The target is a protein from Flavobacteriaceae annotated as a predicted lipoprotein, and the sequence used here may be one domain of it. The binding site lay across several of its helices and loops, which presented a mixture of hydrophobic, polar and charged side chains. The binder was a 93-residue minibinder that faced this surface with a long helix and part of a β-sheet.

Target sequence: MEGLPNKTKKLLKNFALIGVLAIALYNSVYFKPLDEVVSARNSLDFDPALVARNFVDKGLSEVGTTHVSELLAQLKTDLEATLEEKGNKLGIGKDYYFMVEGKAQVLDILEEEVVVGLDNAAADKIYIATDFIFGNAIREASGVFDIGDYQNTMDFNNISIELNNIVREEVIPPFLKNIKQGDHVYFKGAVKVNKKNPNLDRMRVVPLVLKIN

Starting binder sequence: DDDIKLLFARFLSNGSFALVFEFVDDEYPDRVFFLIILFEAGIGQFFFLLYHAPRDDPRAVRRKREEAKSVARSFAESAQHRIELEEAAAEGQ

This is the structural model for those sequences.
């Protein structure tokens, strides 16, 4: 616990006291001192960085993909049927996840995205994310991670965190270093489509594979 | 400034919750901190994560802020999913 900022230590103590009072008020069965668990997330029993590495290095080639132009056409024709047939869903929420691929031409290089136009689709723009890589799109689009296989919710979340780290640190930087407007690219990546707000005219791909042709 | 901002809060029916705080600390004045506090009631366990970013890099600060909120939101959604699975199982019995 040593080495934490003083304000963090004070906040943790105050929060622990509030938690104890809340537990007492609701007859909760468990209390654990805050100071004992802060660093526990580097558990020797579970290595999310290795899990993510194995997925990117080996598992990704085995994941089924849908061509992004085909997916867009199907979503525009019958949104609900396509989501149920081809999408991966976490729980009973409204978010569906897909692993997609495509070939495109770079239209614009923005601060947080690269805008591409699909080689085989007349007007569809795809937004390849190059910053703000977070959330669960990669994990859920993969279709190979089941929440029931993990002992707690944070271990499951850590898989997403480590997958996003690989994308941020290894996939995006060489692409941004070499890309220019007009280049032809291949991409494979994860997409989230919300059933209530599908946003099909601004589809954002979190990239797992980026190649400049 | 010593202000602590609450960026995210979600409380679930089984007592699980997720919170995110943003603050600056006098001992580390060149960093912005994000404290993520998660409680999973089913196993009675707290999880704490501390993110930080250089205070003079607004984009890095924004990135860490949104990442911290995403981690907490993800936890809450997954915890809600587990509640719903348990409720469905109980109703099927």

All structures were modeled, and every effect on binding is a prediction from those models, not a measurement. Each mutant was made from the current lead, initially the starting binder, and compared with it. Mutations always refer to binder residues.

## Mutant 1: E40H

Glu40, on the binder's third strand, lay against target Asn152 and Thr153 and hydrogen-bonded to both the side chain and backbone of Thr153. With histidine there, predicted affinity was far lower. The mutant could not be placed reliably on the target. An imidazole ring probably could not reproduce the reach and hydrogen-bonding geometry of the carboxylate.

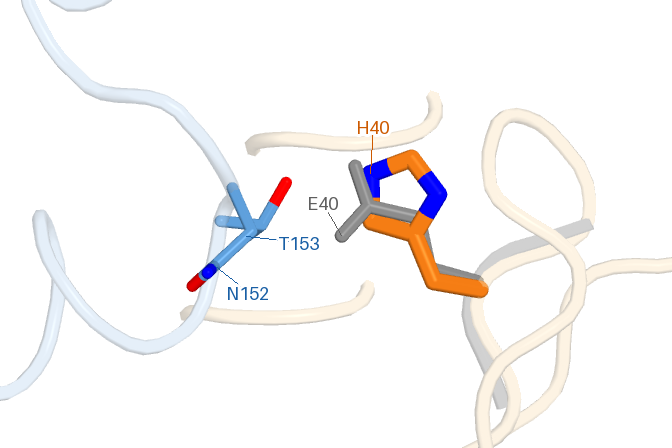
E40H overlaid on the lead's pose by target Asn152 and Thr153, with the old side chain gray, the new one orange and target residues blue. Dashes in these pictures mark polar contacts in a single prediction; the discussion ignores those that don't recur across predictions.

## Mutant 2: E27F

Glu27 sat in a binder loop and made no persistent contact with the target. The phenylalanine mutant scored far below the lead in the prediction. Its position on the target was uncertain, and no lost Glu27 contact explained this. A large hydrophobic ring may have disturbed the loop.

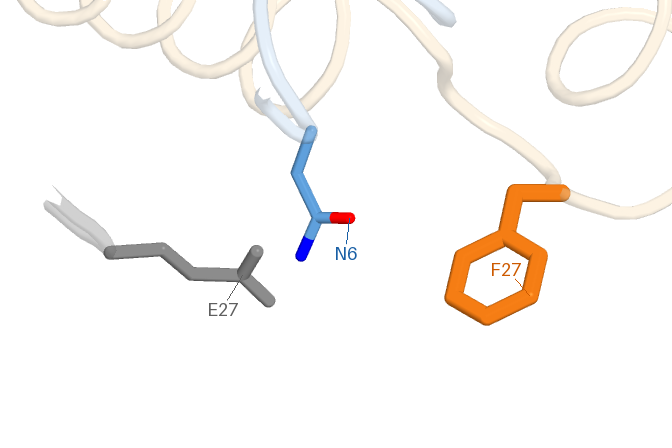
E27F overlaid on the lead's pose, near target Asn6.

## Mutant 3: E27S

The same noncontacting glutamate was changed to serine. Predicted affinity was essentially unchanged, and the mutation was not kept. Ser27 also stayed clear of the target, while binder His81 gained contact with target Leu90 and binder Glu84 with the backbone of target Ile92. The charge at position 27 thus seemed dispensable, pointing to bulk or hydrophobicity as the trouble with phenylalanine.

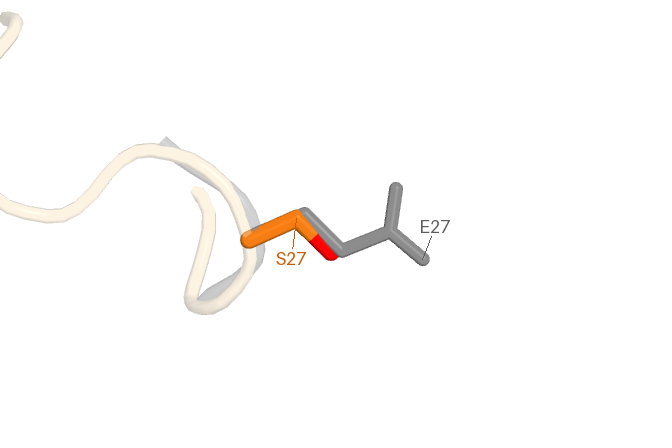
E27S with the old binder overlaid on the new pose and no target residue close enough to draw.

## Mutant 4: R63L

Arg63, on the binder helix, formed a salt bridge with target Asp131 and rested against Phe132. The leucine mutant came out level with the lead in the prediction and was set aside. Leu63 touched target Phe132 and Phe134, but the salt bridge was gone, and binder Arg59 loosened its hold on target Glu111. Added hydrophobic contact may have offset the polar losses.

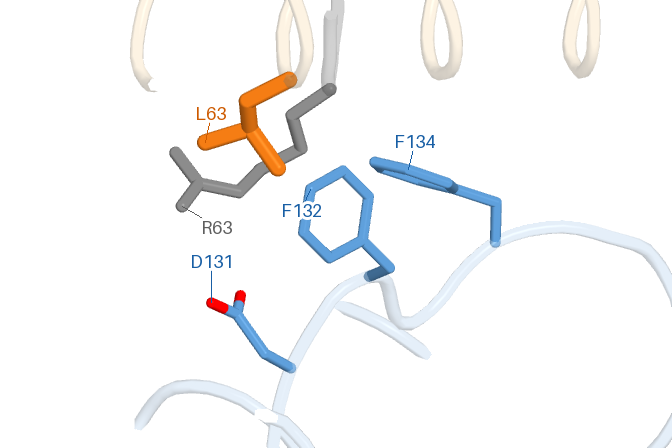
R63L with target Asp131, Phe132 and Phe134.

## Mutant 5: L19N

Leu19, on the binder's second strand, made a hydrophobic contact with target Phe15. Asparagine decreased predicted affinity sharply. No dependable binding mode emerged. Although similar to leucine in size, asparagine is polar and less suited to strands, so it may have weakened either this contact or the sheet itself.

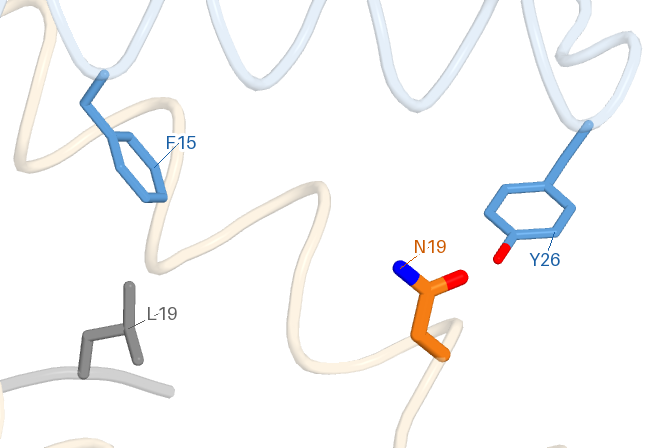
L19N overlaid on the lead's pose, near target Phe15 and Tyr26.

## Mutant 6: E40A

Binder Glu40, the hydrogen-bonding partner of target Thr153, was shortened to alanine. The mutant came out far behind in the prediction, and its placement on the target was unreliable. A methyl group is unlikely to crowd anything, so the loss of glutamate's interactions was a better explanation than a clash.

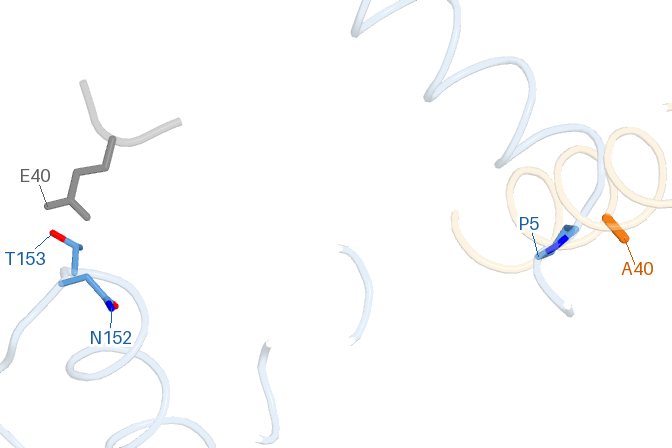
E40A overlaid on the lead's pose, with target Pro5, Asn152 and Thr153.

## Mutant 7: E40K

Lysine reversed the charge of Glu40, next to target Asn152 and Thr153. Predicted affinity was much lower, and the model settled on no trustworthy arrangement. Lysine is long and flexible, but its ammonium group cannot accept hydrogen bonds. Length alone apparently did not meet the needs of this position.

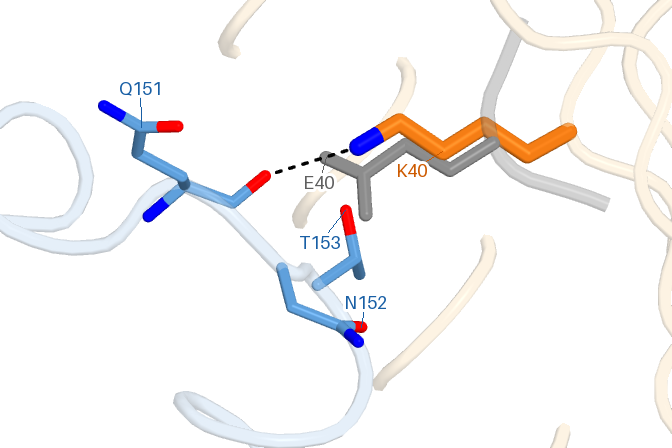
E40K with target Gln151, Asn152 and Thr153.

## Mutant 8: I37W

Ile37, on the binder's third strand, had no lasting contact with the target. Tryptophan put the mutant far below the lead in predicted score. The complex was too uncertain for its contacts to be interpreted. Replacing a strand-favoring, β-branched residue with a large indole may have disrupted the binder's own packing.

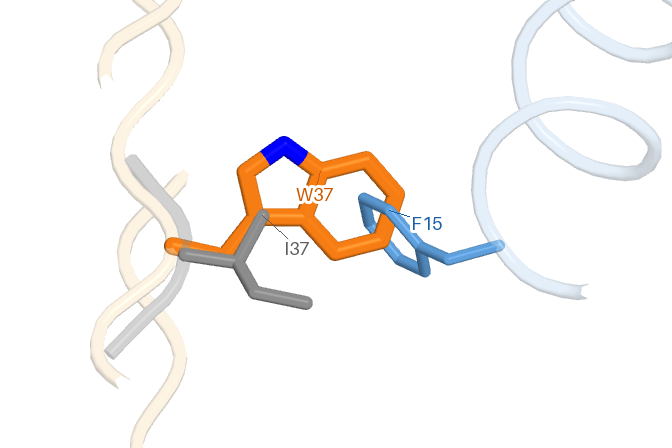
I37W overlaid on the lead's pose, near target Phe15.

## Mutant 9: D2Y

Asp2 lay in the loop at the binder's N-terminus, with no regular partner on the target. With tyrosine, predicted affinity increased, and this mutant became the current lead. Tyr2 made no stable target contact either, and the only addition was between distant binder His81 and target Leu90. That contact had also appeared in the neutral E27S mutant, so the contacts did not explain the gain.

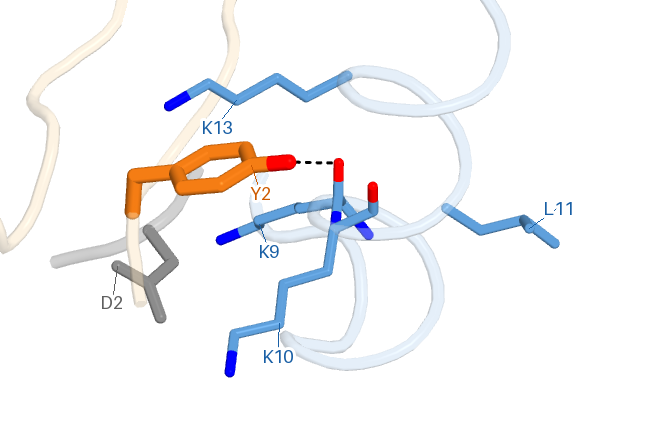
D2Y with the old binder overlaid on the new pose, near target Lys9, Lys10, Leu11 and Lys13.

## Mutant 10: S74Y

Ser74, on the binder helix, hydrogen-bonded to target Asn136. The tyrosine mutant came out behind the D2Y lead in the prediction. Its ring lay against target Gly135 and Asn136, but the hydrogen bond disappeared. In this polar region, extra surface contact apparently did not make up for a well-placed hydrogen bond.

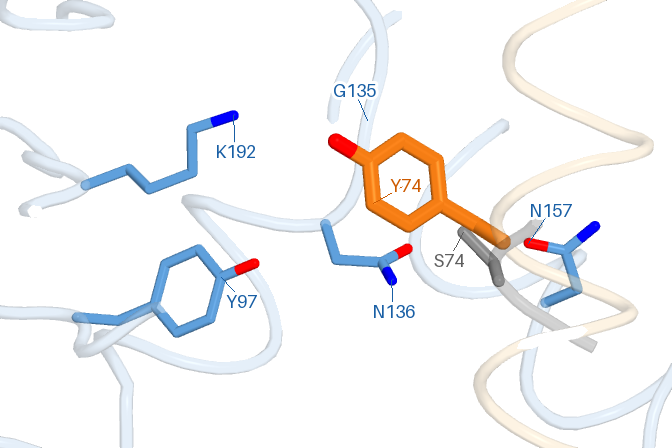
S74Y among target Tyr97, Gly135, Asn136, Asn157 and Lys192.

## Mutant 11: V71I

Val71, on the binder helix, touched target Ile161. Isoleucine left predicted affinity about the same, so valine was retained. Ile71 kept that hydrophobic contact, while binder Glu77 came near the similarly charged target Asp95. The position seemed to have room for an extra methylene group without rewarding it.

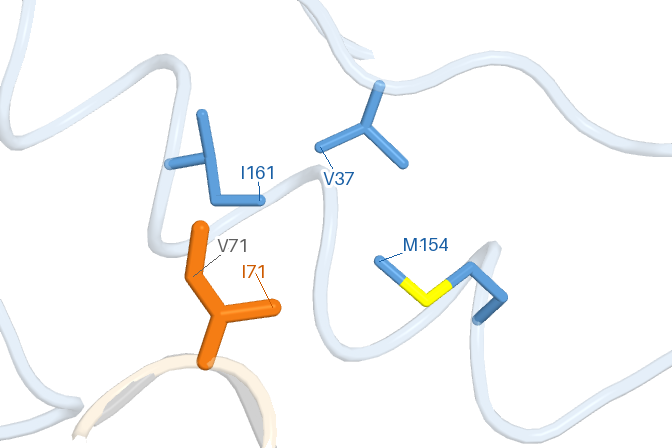
V71I with target Val37, Met154 and Ile161.

## Mutant 12: E40S

Serine was substituted for Glu40, which bonded to the side chain and backbone of target Thr153. Predicted affinity decreased steeply. Ser40 made no consistent target contact, and binder Phe47 lost touch with target Asn152. A hydroxyl can accept hydrogen bonds, but this one was probably too short to reach. Together, the substitutions at position 40 suggested a need for both the length and the carboxylate of glutamate.

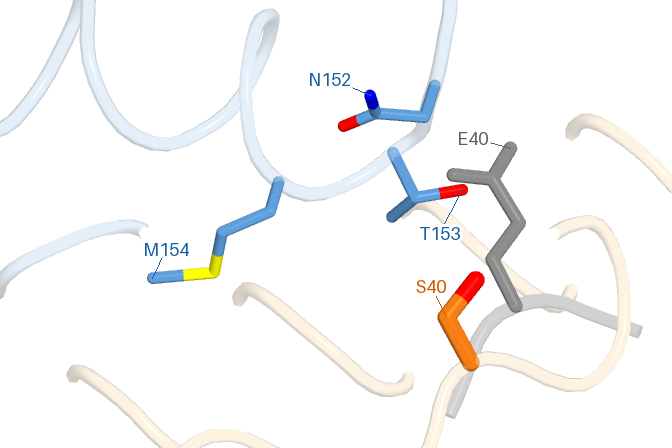
E40S with target Asn152, Thr153 and Met154.

## Mutant 13: S74D

Binder Ser74, hydrogen-bonded to target Asn136, was changed to aspartate. Predicted affinity was higher, and D2Y+S74D became the current lead. Asp74 preserved the bond to Asn136, added one to target Asn157 and formed a salt bridge with target Arg139. Nearby, the backbone of binder Phe75 bonded to Asn157, and binder Ser78 met target Phe156.

A short carboxylate probably suited this cluster of amides and a positive charge. The new network apparently outweighed the loss of contact between binder Leu38 and target Met154, and the approach of binder Glu77 to target Asp95.

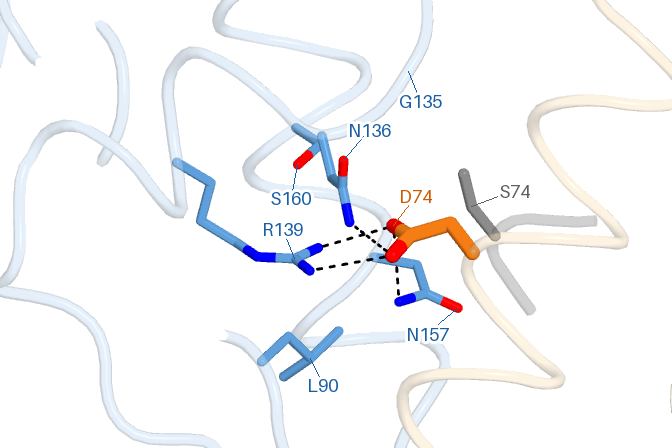
S74D with target residues including Asn136, Arg139 and Asn157.

## Mutant 14: Q45F

Gln45, on the binder's fourth strand, did not engage the target consistently. In the prediction, the phenylalanine mutant scored far below the D2Y+S74D lead. Phe45 only grazed target Lys32. Binder Phe46 and Arg63 gained contacts with target Gly19 and Phe134, respectively, but binder Asp74 and Phe75 lost their hydrogen bonds to Asn157. The ring may have shifted the binder enough to disturb that distant network.

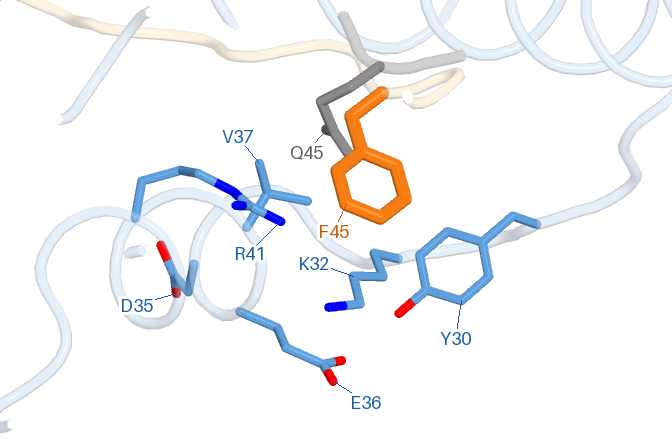
Q45F near target Tyr30, Lys32, Glu36, Val37 and Arg41.

## Mutant 15: D74V

Valine replaced Asp74, which linked target Asn136, Arg139 and Asn157. Predicted affinity decreased. Val74 still touched both asparagines, as well as Gly135, but offered neither side-chain hydrogen bonds nor a salt bridge. Binder Phe75 and Ser78 also lost their bonds to Asn157, although the Val71 backbone gained one. As with tyrosine, filling the space seemed a poor substitute for polar complementarity.

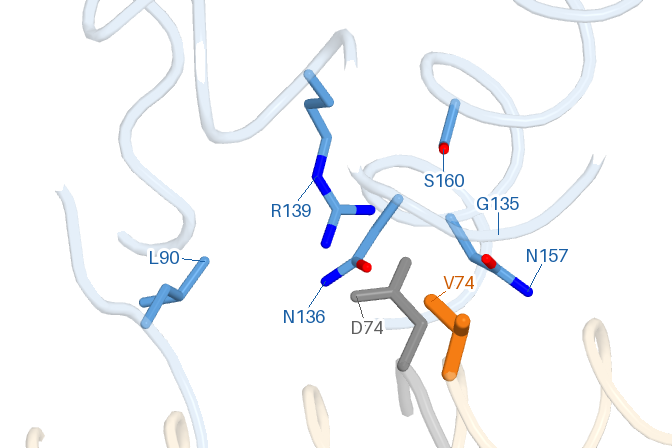
D74V with target residues including Gly135, Asn136, Arg139 and Asn157.

## Mutant 16: Q45H

Gln45, without a steady target partner, was changed to histidine. Predicted affinity stayed much the same, and the lead was kept. His45 remained out of contact, binder Phe39 met target Ile23, and the Asn157 network survived. The smaller, more polar ring was perhaps easier to accommodate than phenylalanine.

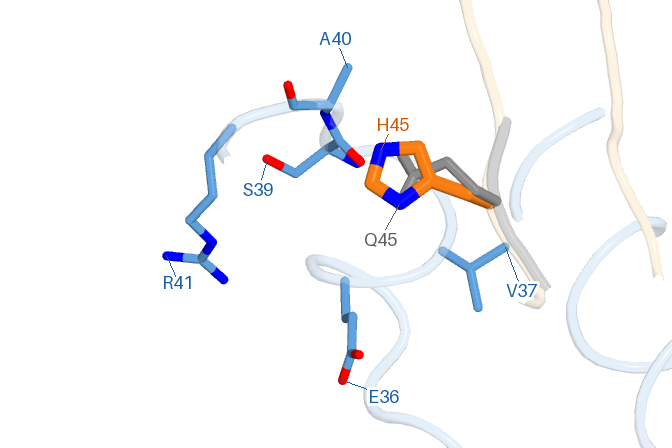
Q45H with the old binder overlaid on the new pose, near target Glu36, Val37, Ser39, Ala40 and Arg41.

## Mutant 17: S78W

Ser78, on the binder helix, touched target Phe156 and hydrogen-bonded to Asn157. The tryptophan mutant came out far behind in the prediction. Its indole spread across target Leu90, Arg139, Glu140, Ile147 and Phe156, but the bonds to Asn157 from binder positions 74, 75 and 78 were lost. The large ring probably wedged the helix away from its polar partners.

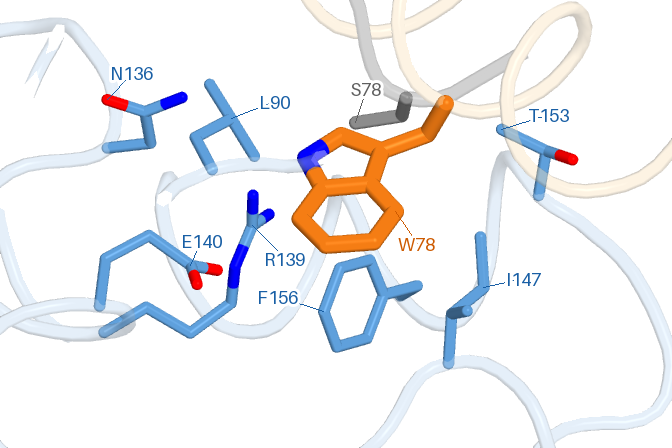
S78W among target residues including Leu90, Arg139, Glu140, Ile147 and Phe156.

## Mutant 18: H81R

His81, late in the binder helix, lay against target Leu90 and Gly91 and bonded to the Gly91 backbone. With arginine, predicted affinity was little changed, and histidine was retained. Arg81 bonded to the Leu90 backbone instead and touched Leu90 and Ile147, while binder Ser70 lost its bond to the backbone of target Gly135. The exchange of contacts appeared roughly even.

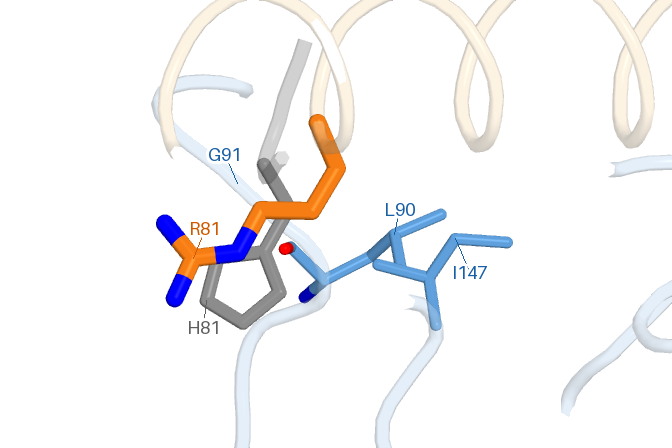
H81R with target Leu90, Gly91 and Ile147.

## The resulting design

The best design was D2Y+S74D. Its predicted affinity was far higher than that of the starting binder, and its interface was modeled with confidence.

Final binder sequence: DYDIKLLFARFLSNGSFALVFEFVDDEYPDRVFFLIILFEAGIGQFFFLLYHAPRDDPRAVRRKREEAKSVARDFAESAQHRIELEEAAAEGQ

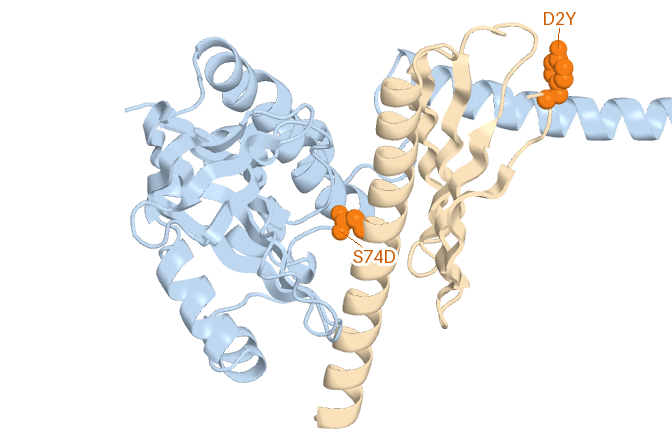
The final complex, with the target pale blue, the binder pale orange and the side chains that differ from the start as orange spheres.

## What the target wants

The predictions favored precisely placed carboxylates at binder positions 40 and 74. Glutamate at 40 reached target Thr153, and no tested substitute came close. Aspartate at 74 joined target Asn136, Arg139 and Asn157, supported by the Phe75 backbone and a small, polar Ser78. Tyrosine was favored at position 2, for reasons the contacts did not reveal.

Around these anchors, binder Phe47 and Leu49 covered target Met154, and an aliphatic residue at 71, valine or isoleucine, met Ile161. Binder Arg59, Arg62 and Arg63 paired with the acidic target residues Glu111, Glu112 and Asp131, while binder Glu67 paired with Arg168. Of these charged residues only Arg63 was varied, and leucine served about as well beside target Phe132 and Phe134. Position 81 accepted histidine or arginine against the Leu90–Gly91 loop.

The predictions disfavored replacing Glu40, putting hydrophobic or bulky groups at 74 or 78, and exchanging Leu19 for asparagine. They also disfavored phenylalanine at 27 or 45 and tryptophan at 37, even though the original residues made no steady target contact. Preserving the hydrogen bonds to target Thr153 and Asn157 appeared to matter more than enlarging the contact surface.